Edits to a minibinder against a Myxococcia FHA domain-containing protein

An arginine marked this site on the FHA domain-containing protein from Myxococcia. It sat in a strand that offered backbone hydrogen bonds to a partner, with hydrophobic and acidic side chains nearby. The starting design was a 91-residue minibinder. Every structure and outcome here was computed, with mutants judged by a predicted interface score and never by an assay.

Target sequence: MAPTMPPAQSSESQFPALAPSEDFEPRAKPGDADADSLVRRRLTRLPALEQVSGPGAPRHCPLESERTTLGRGDDADIRVESSGVSGRHLLLLRQGAEVLIEDLESRNGTYLNGLRVSRAVLKEGDSIMAGDAIFLFHEGD

Starting binder: GILELTVTINVELRPNGRLPKILSVEVESDEGKLKARPTAVEIDGKNHVLIQAYNKNGKLISFPVEIVSDKQTAKVKYDLDTGEYTYEIVQ

The two are predicted to dock like this:
């Protein structure tokens, strides 16, 4: 008797869809026993900035949106209260697997690993300086 | 001292001024290949690859090279004492 394999189940996570214990490392393949865990891993592995110097440090700033502004202004997503930081200083853009920074014509410039740039692709461990604030970039997954 | 490097860069140029996609970078010195960490940057409206590598003594060397074609070679002279650099694209 060759049984047809029933699919092991998917699971419902706390972000609904996947039950725990059910999704994937072995693979039991379809990655599922741990649907809740897998969802949590994706959330905890967002790209992020870790602020290591300047006003507000230390802090962890996950990039939860496709566009994240950094600046001194009240409307900045990552607000840095420093006179050396422009109201809208720079923009972080998530584009597929890449994260880019773009300087928004800031008064004092945006520096990547000590180099003043207008735009750049970010990679794990890059140092970003705006005014006296320094951030390290973490890619996540 | 002056470190002389040959840097071979392959990128995929993207239209409308987008940053290039880096396909490969090879950095070679008199003493062999260095492991390099490249990233695409825009400086003064022009695309560059920022190249960071450690020499064999553990000193960080860091310099941008302007990208003008999808495949190019640059001869670089890097002053280990000052961090100043020059390069010539030799294609």
């Amino acid at each position: 008797m060759a049984p047809t394999m029933p699919p092991a189940q998917s699971s419902e996570s706390q972000f609904p869809a996947l039950a725990p214990s059910e999704d994937f490392e072995p693979r039991a393949k379809p990655g599922d026993a741990d649907a809740d865990s897998l969802v949590r891993r994706r959330l905890t592995r967002l790209p992020a900035l870790e602020q290591v110097s300047g006003p507000g440090a230390p802090r962890h700033c996950p990039l939860e949106s496709e566009r994240t502004t950094l600046g001194r202004g009240d409307d900045a997503d990552i607000r840095v209260e420093s006179s050396g930081v422009s109201g809208r200083h720079l923009l972080l853009l998530r584009q597929g697997a890449e994260v880019l920074i773009e300087d928004l014509e800031s008064r004092n410039g945006t520096y990547l690993n000590g180099l003043r740039v207008s735009r750049a692709v970010l990679k794990e461990g890059d140092s970003i300086m705006a005014g006296d604030a320094i951030f390290l970039f973490h890619e996540g997954d | 001292g002056i470190l002389e490097l040959t840097v071979t860069i392959n990128v995929e140029l993207r239209p409308n001024g987008r940053l290039p996609k880096i396909l490969s970078v090879e950095v070679e010195s008199d003493e062999g290949k260095l492991k390099a960490r490249p990233t695409a940057v825009e400086i003064d409206g022009k695309n560059h690859v920022l190249i960071q590598a450690y020499n064999k003594n553990g000193k960080l060397i860091s310099f941008p090279v302007e990208i003008v074609s999808d495949k190019q070679t640059a001869k670089v002279k890097y002053d280990l004492d000052t961090g100043e650099y020059t390069y010539e694209i030799v294609q």

The arginine was target R119. Binder strand 3 ran alongside it, with A40 pairing backbone to backbone with target V121, and E42 with target S118 and R119. Binder L19 lay against target R119, A120 and V121, while binder I43, L50 and P64 met target L115. Binder R14, R37 and E42 formed salt bridges with target E98, D126 and R119, respectively. Each mutant was made from, and compared with, the incumbent, the best design up to that point. All edits were to the binder.

G83N left predicted affinity about the same. The glycine in strand 7 had no steady contact, and the asparagine only grazed target Q9, S10 and S11 in a shifted pose. The edit was not kept.

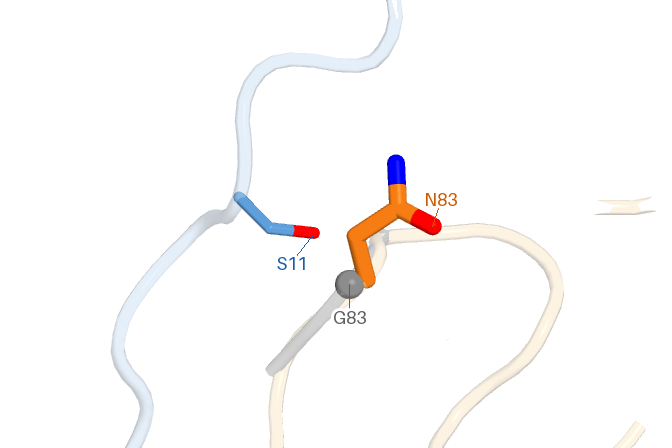
G83N near target S11, with the old binder laid onto the new pose; in close-ups the old side chain is gray, the new one orange and target residues blue. Dashes in these pictures mark polar contacts in a single prediction; the text counts only contacts that most of the models share.

With G17Q, L19D and E42W, predicted affinity fell sharply. The model could not place this mutant with confidence. Lost from the sequence were a loop glycine whose backbone bonded to target R119, the leucine covering target R119 to V121, and the glutamate of the R119 salt bridge. A carboxylate on a hydrophobic patch was a plausible cause, but no edit could be blamed individually.

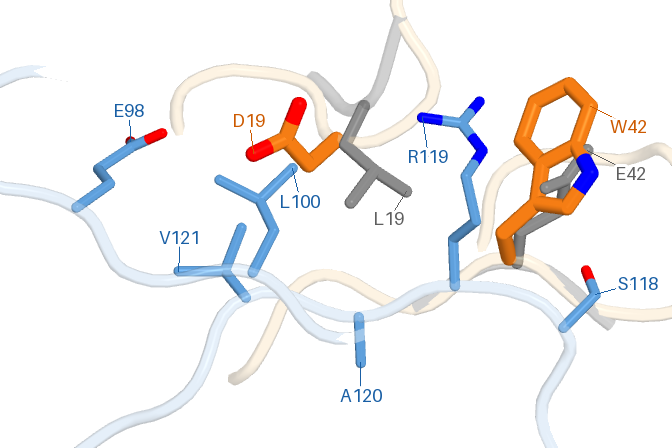
E42W and L19D laid onto the earlier pose, near target E98, L100 and S118 to V121.

H48Y ranked about level with the incumbent and was set aside. Neither residue at this strand 4 position held a steady contact. The pose shifted, bringing binder L19 onto target L100, while binder R37, T39 and E42 lost hydrogen bonds involving target K123, V121 and S118, respectively. Gain and losses may have cancelled.

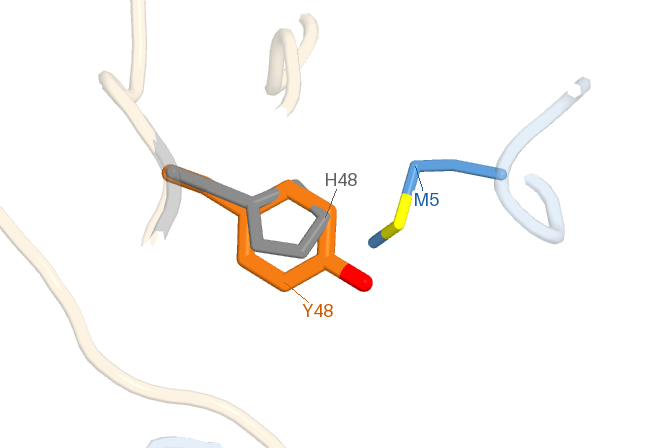
H48Y near target M5, with the old binder laid onto the new pose.

E42Y was expected to reduce affinity. Tyrosine preserved the backbone pairing and still rested on target R119, but gave up the salt bridge and the additional hydrogen bonds to target S118. Binder L19 gained target L100, and binder T39 lost its bond to target V121. A neutral ring seemed a poor substitute for a carboxylate beside the arginine.

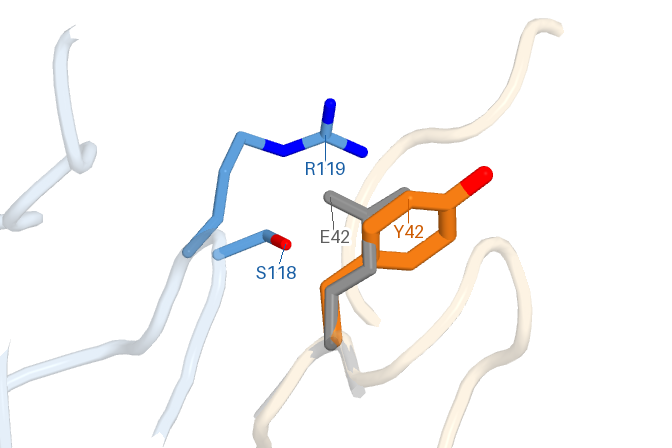
E42Y beside target S118 and R119.

The mutant carrying R14N, E31K and A40F was far inferior by the score. N14 lost the loop's salt bridge to target E98, and position 31 made no steady contact before or after. F40 kept its backbone bond and added packing on target A120 and V121, but in the shifted pose binder L19 left those same residues for target L100, and binder G17 lost target R119. The ring may have crowded out the loop, though the missing salt bridge could also have mattered.

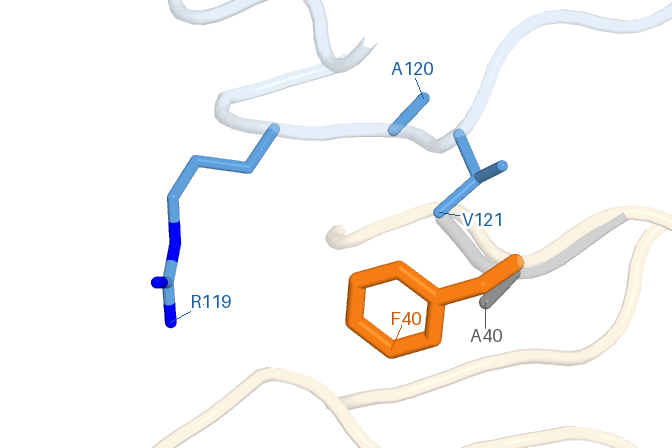
A40F near target R119, A120 and V121, with the old binder laid onto the new pose.

Predicted affinity was lower with E42D, I43L and L50Q. The shorter D42 retained the salt bridge to target R119 but no longer bonded to target S118. L43 came off target L115 and merely brushed R116 and S118, while Q50 put a polar amide against that leucine. Binder R37 and T39 also lost bonds to the target backbone. Reduced reach and poorer hydrophobic cover could both have contributed.

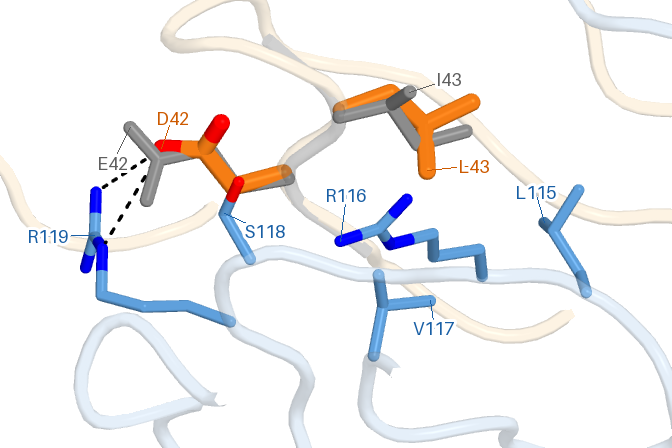
E42D and I43L along target L115 to R119, with the old binder laid onto the new pose.

L19W, R37T and Q52Y together ranked far worse. W19 held only target R119, leaving A120 and V121. T37 was too short to replace the arginine's bonds to the backbone of target K123 and E124, and had no charge for D126. Y52 left target N113 for K123 and D126, hydrogen bonding to the latter. The pose moved, and binder R14, G17 and P38 lost their polar contacts, so the damage was spread widely.

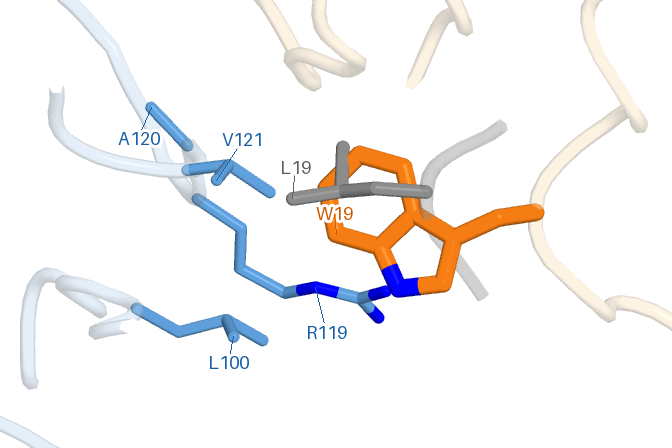
L19W near target L100, R119, A120 and V121.

Combining N10T, H48Y and G83N raised predicted affinity, and this mutant became the incumbent. T10 in strand 1 and Y48 made no steady contact, and N83 only skimmed target S10 and S11. The pose shifted, with the same gain of target L100 and the same hydrogen bond losses seen for H48Y alone. The contacts did not explain the rise. H48Y and G83N had each been neutral, but N10T was never tried alone, so the credit belonged to the combination.

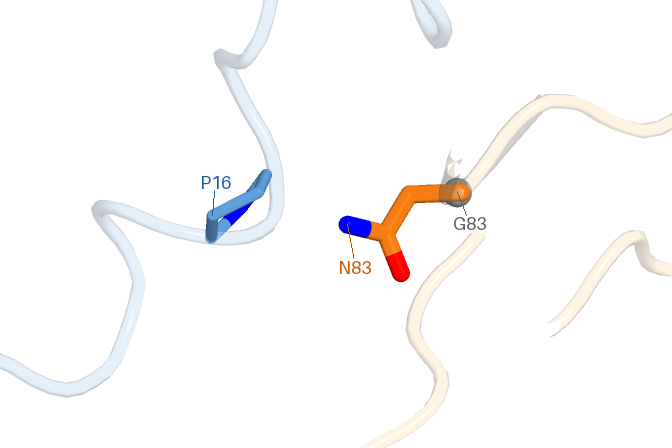
G83N near target P16, with the old binder laid onto the new pose.

Y48R was inferior by the score. Like tyrosine, arginine had no steady target contact. Binder E42 traded packing on target S118 for a backbone hydrogen bond, and binder I43 gained target V117. These small changes gave no clear reason for the drop.

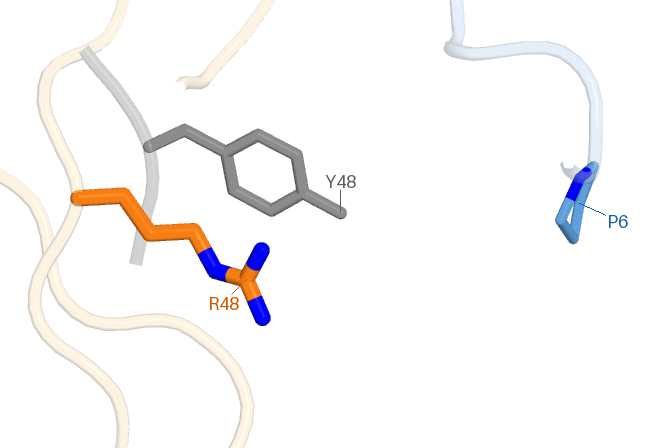
Y48R near target P6.

Predicted affinity fell with Q52M, S62V and Y87I. In the incumbent, Q52 lay against target L18 and N113 and hydrogen bonded to N113, whereas methionine kept only the N113 packing. Position 62 in strand 5 went from grazing target F15 to grazing L18 and N113, and I87 lost the tyrosine's contact with target P3. The shifted pose gave binder T39 and I43 extra contacts, which apparently did not compensate.

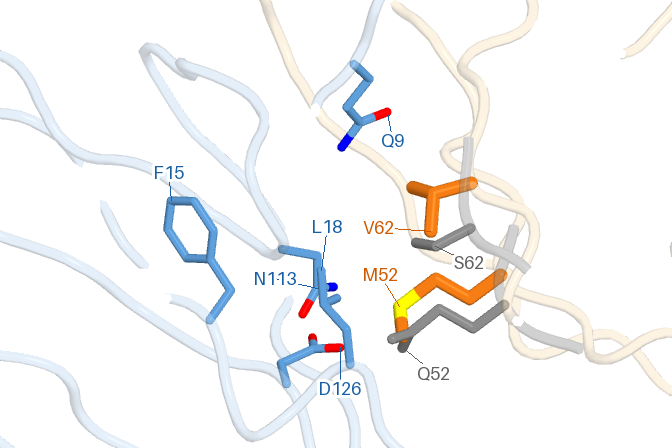
Q52M and S62V among target Q9, F15, L18, N113 and D126.

L50F was expected to enhance affinity and was carried forward. Leucine in strand 4 had reached only target L115, while phenylalanine spanned both L115 and N113. With no other contact changing, the broader hydrophobic face was the likely reason.

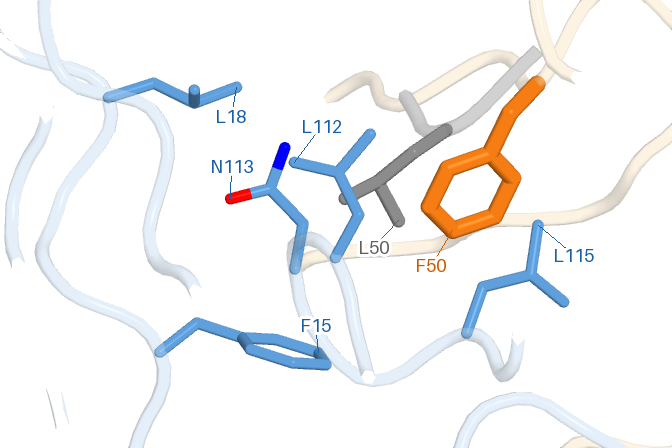
L50F among target F15, L18, L112, N113 and L115.

For L19K, predicted affinity was far lower. No reliable pose emerged. The leucine had covered target R119, A120 and V121, and lysine would have brought a positive charge to that largely nonpolar surface, next to the arginine. This single edit suggested that the loop needed a hydrophobic anchor, consistent with the earlier mutant containing L19D.

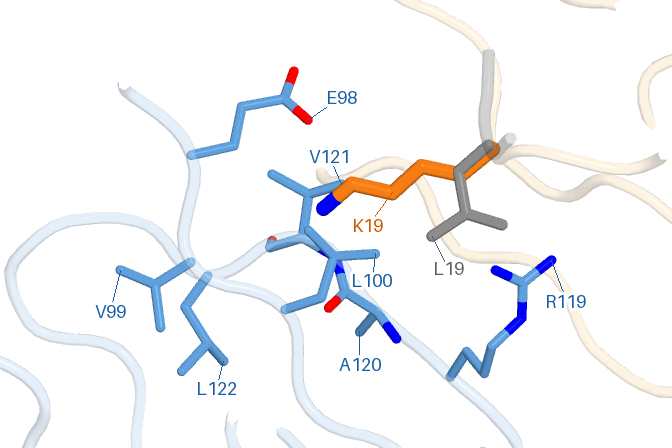
L19K laid onto the earlier pose, near target E98 to L100 and R119 to L122.

Q52S ranked worse. Serine reached neither target L18 nor N113, forfeiting both the packing and the hydrogen bond. As the pose shifted, binder R37 left target L18, although it and T39 regained bonds to the target backbone. Glutamine probably suited this spot because it combined length with an amide tip.

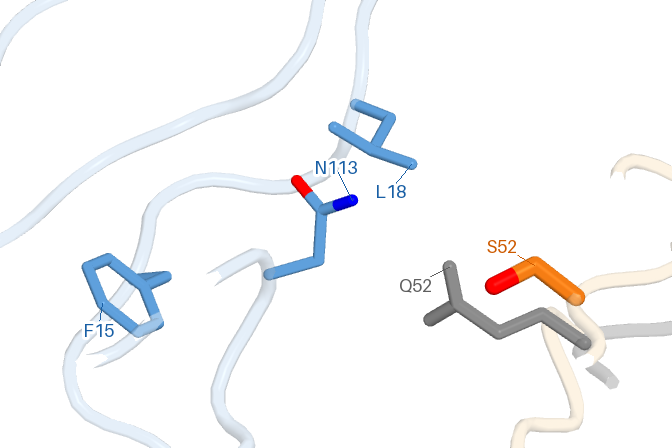
Q52S near target F15, L18 and N113.

T8K made no appreciable difference to predicted affinity and was dropped. Neither side chain at this strand 1 position engaged the target, so the added charge had no evident partner.

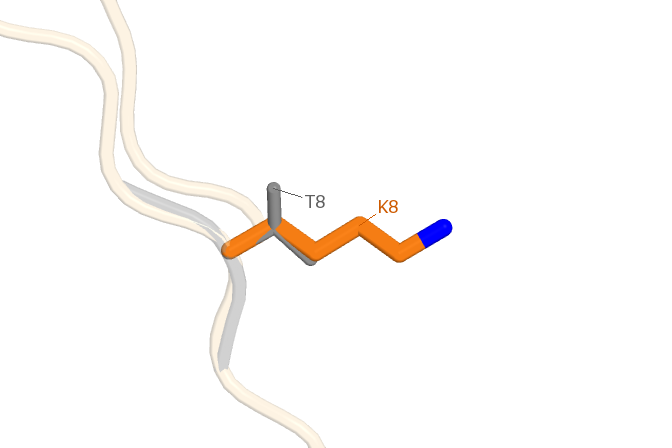
T8K, with the old binder laid onto the new pose and no target residue close enough to draw.

Q52N, P64Y and Y87L were together expected to reduce affinity greatly. N52 kept an amide but scarcely reached target N113, and binder F50 also lost that residue. Y64 in strand 5 packed against target P6 and L115, where proline had only skimmed M5, and binder V41 gained L115. L87 gave up target P3. The weakened hold on N113 fitted the other edits at position 52, though it was not isolated here.

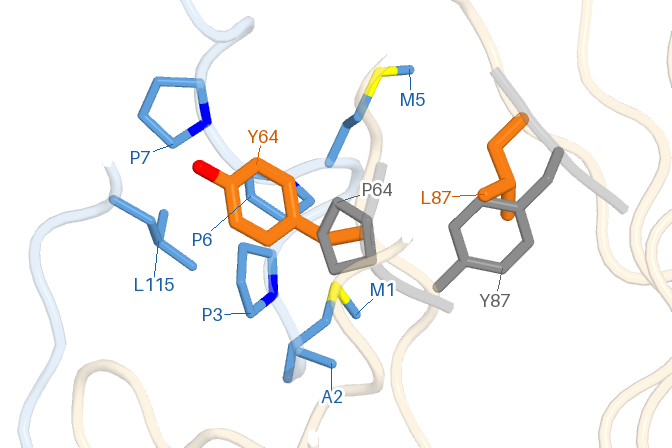
P64Y and Y87L near target M1 to P3, M5 to P7 and L115.

With L19I, Q52A and Y85V, the mutant ranked far worse. I19 still covered target R119 to V121 and added L100. A52 exchanged target L18 and N113 for F15, while binder R37 lost L18 and binder F50 lost N113. Position 85 in strand 7 touched the target only lightly either way. The contacts pointed toward position 52, without clearing the other edits.

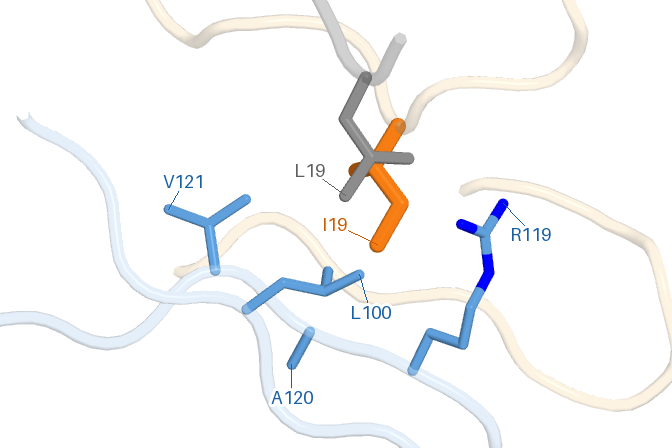
L19I against target L100, R119, A120 and V121.

T39S was superior by the score and became the incumbent. Threonine in strand 3 had packed on target L112, whereas serine lay only loosely near target L112, N113, K123 and D126. Removing a methyl group may have eased a tight fit, but no new bond accounted for the gain.

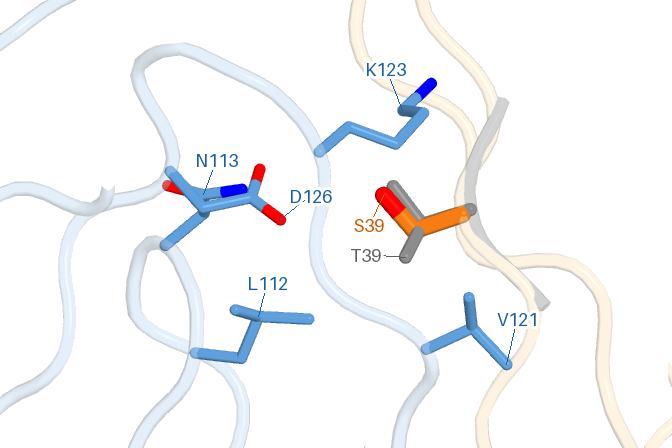
T39S among target L112, N113, V121, K123 and D126.

Y87V left predicted affinity essentially unchanged and was not adopted. The tyrosine's backbone had bonded to target A2, and valine held no steady contact. In the shifted pose, binder R37 and Y54 also lost contacts with target L18. These links to the target's N-terminal stretch appeared dispensable in this mutant.

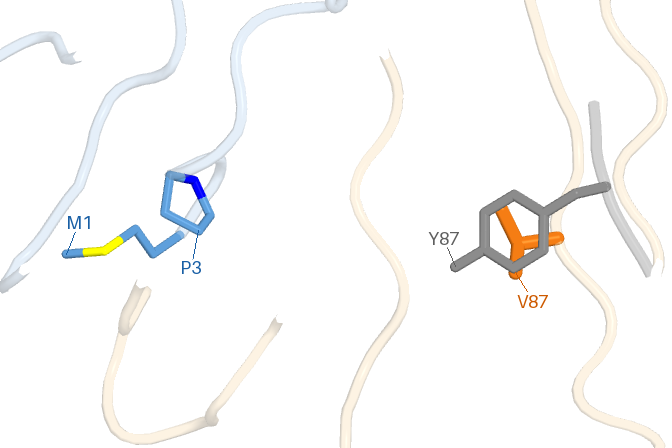
Y87V near target M1 and P3.

The best design carried N10T, T39S, H48Y, L50F and G83N. It ranked far better than the start, and its interface was predicted with confidence.

Final binder: GILELTVTITVELRPNGRLPKILSVEVESDEGKLKARPSAVEIDGKNYVFIQAYNKNGKLISFPVEIVSDKQTAKVKYDLDTNEYTYEIVQ

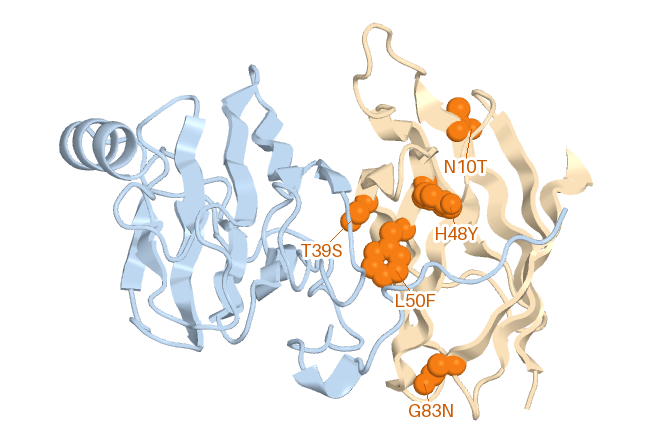
The final complex, with the target pale blue, the binder pale orange and side chains that differ from the start as orange spheres.

The predictions favored a binder that paired strand 3 with target S118 to V121 and anchored it on both sides. At binder position 42 they favored glutamate, with charge for target R119 and reach to S118. Position 19 suited leucine over target L100 and R119 to V121, position 50 phenylalanine across target N113 and L115, and position 52 glutamine bonded to N113. Serine was preferred to threonine at 39. Binder R14 and R37 supplied salt bridges to target E98 and D126, and I43 covered target L115, though these three were only ever changed alongside other edits.

The predictions argued against charge at binder position 19, an aromatic ring at 42, a shorter side chain at 52 and, for unclear reasons, arginine at 48. Bulky rings at 19 and 40 were suspect, on evidence from combined edits only. Single edits at 8, 83 and 87 mattered little, so the modelled interface favored attention to the fit around target R119, N113 and L115.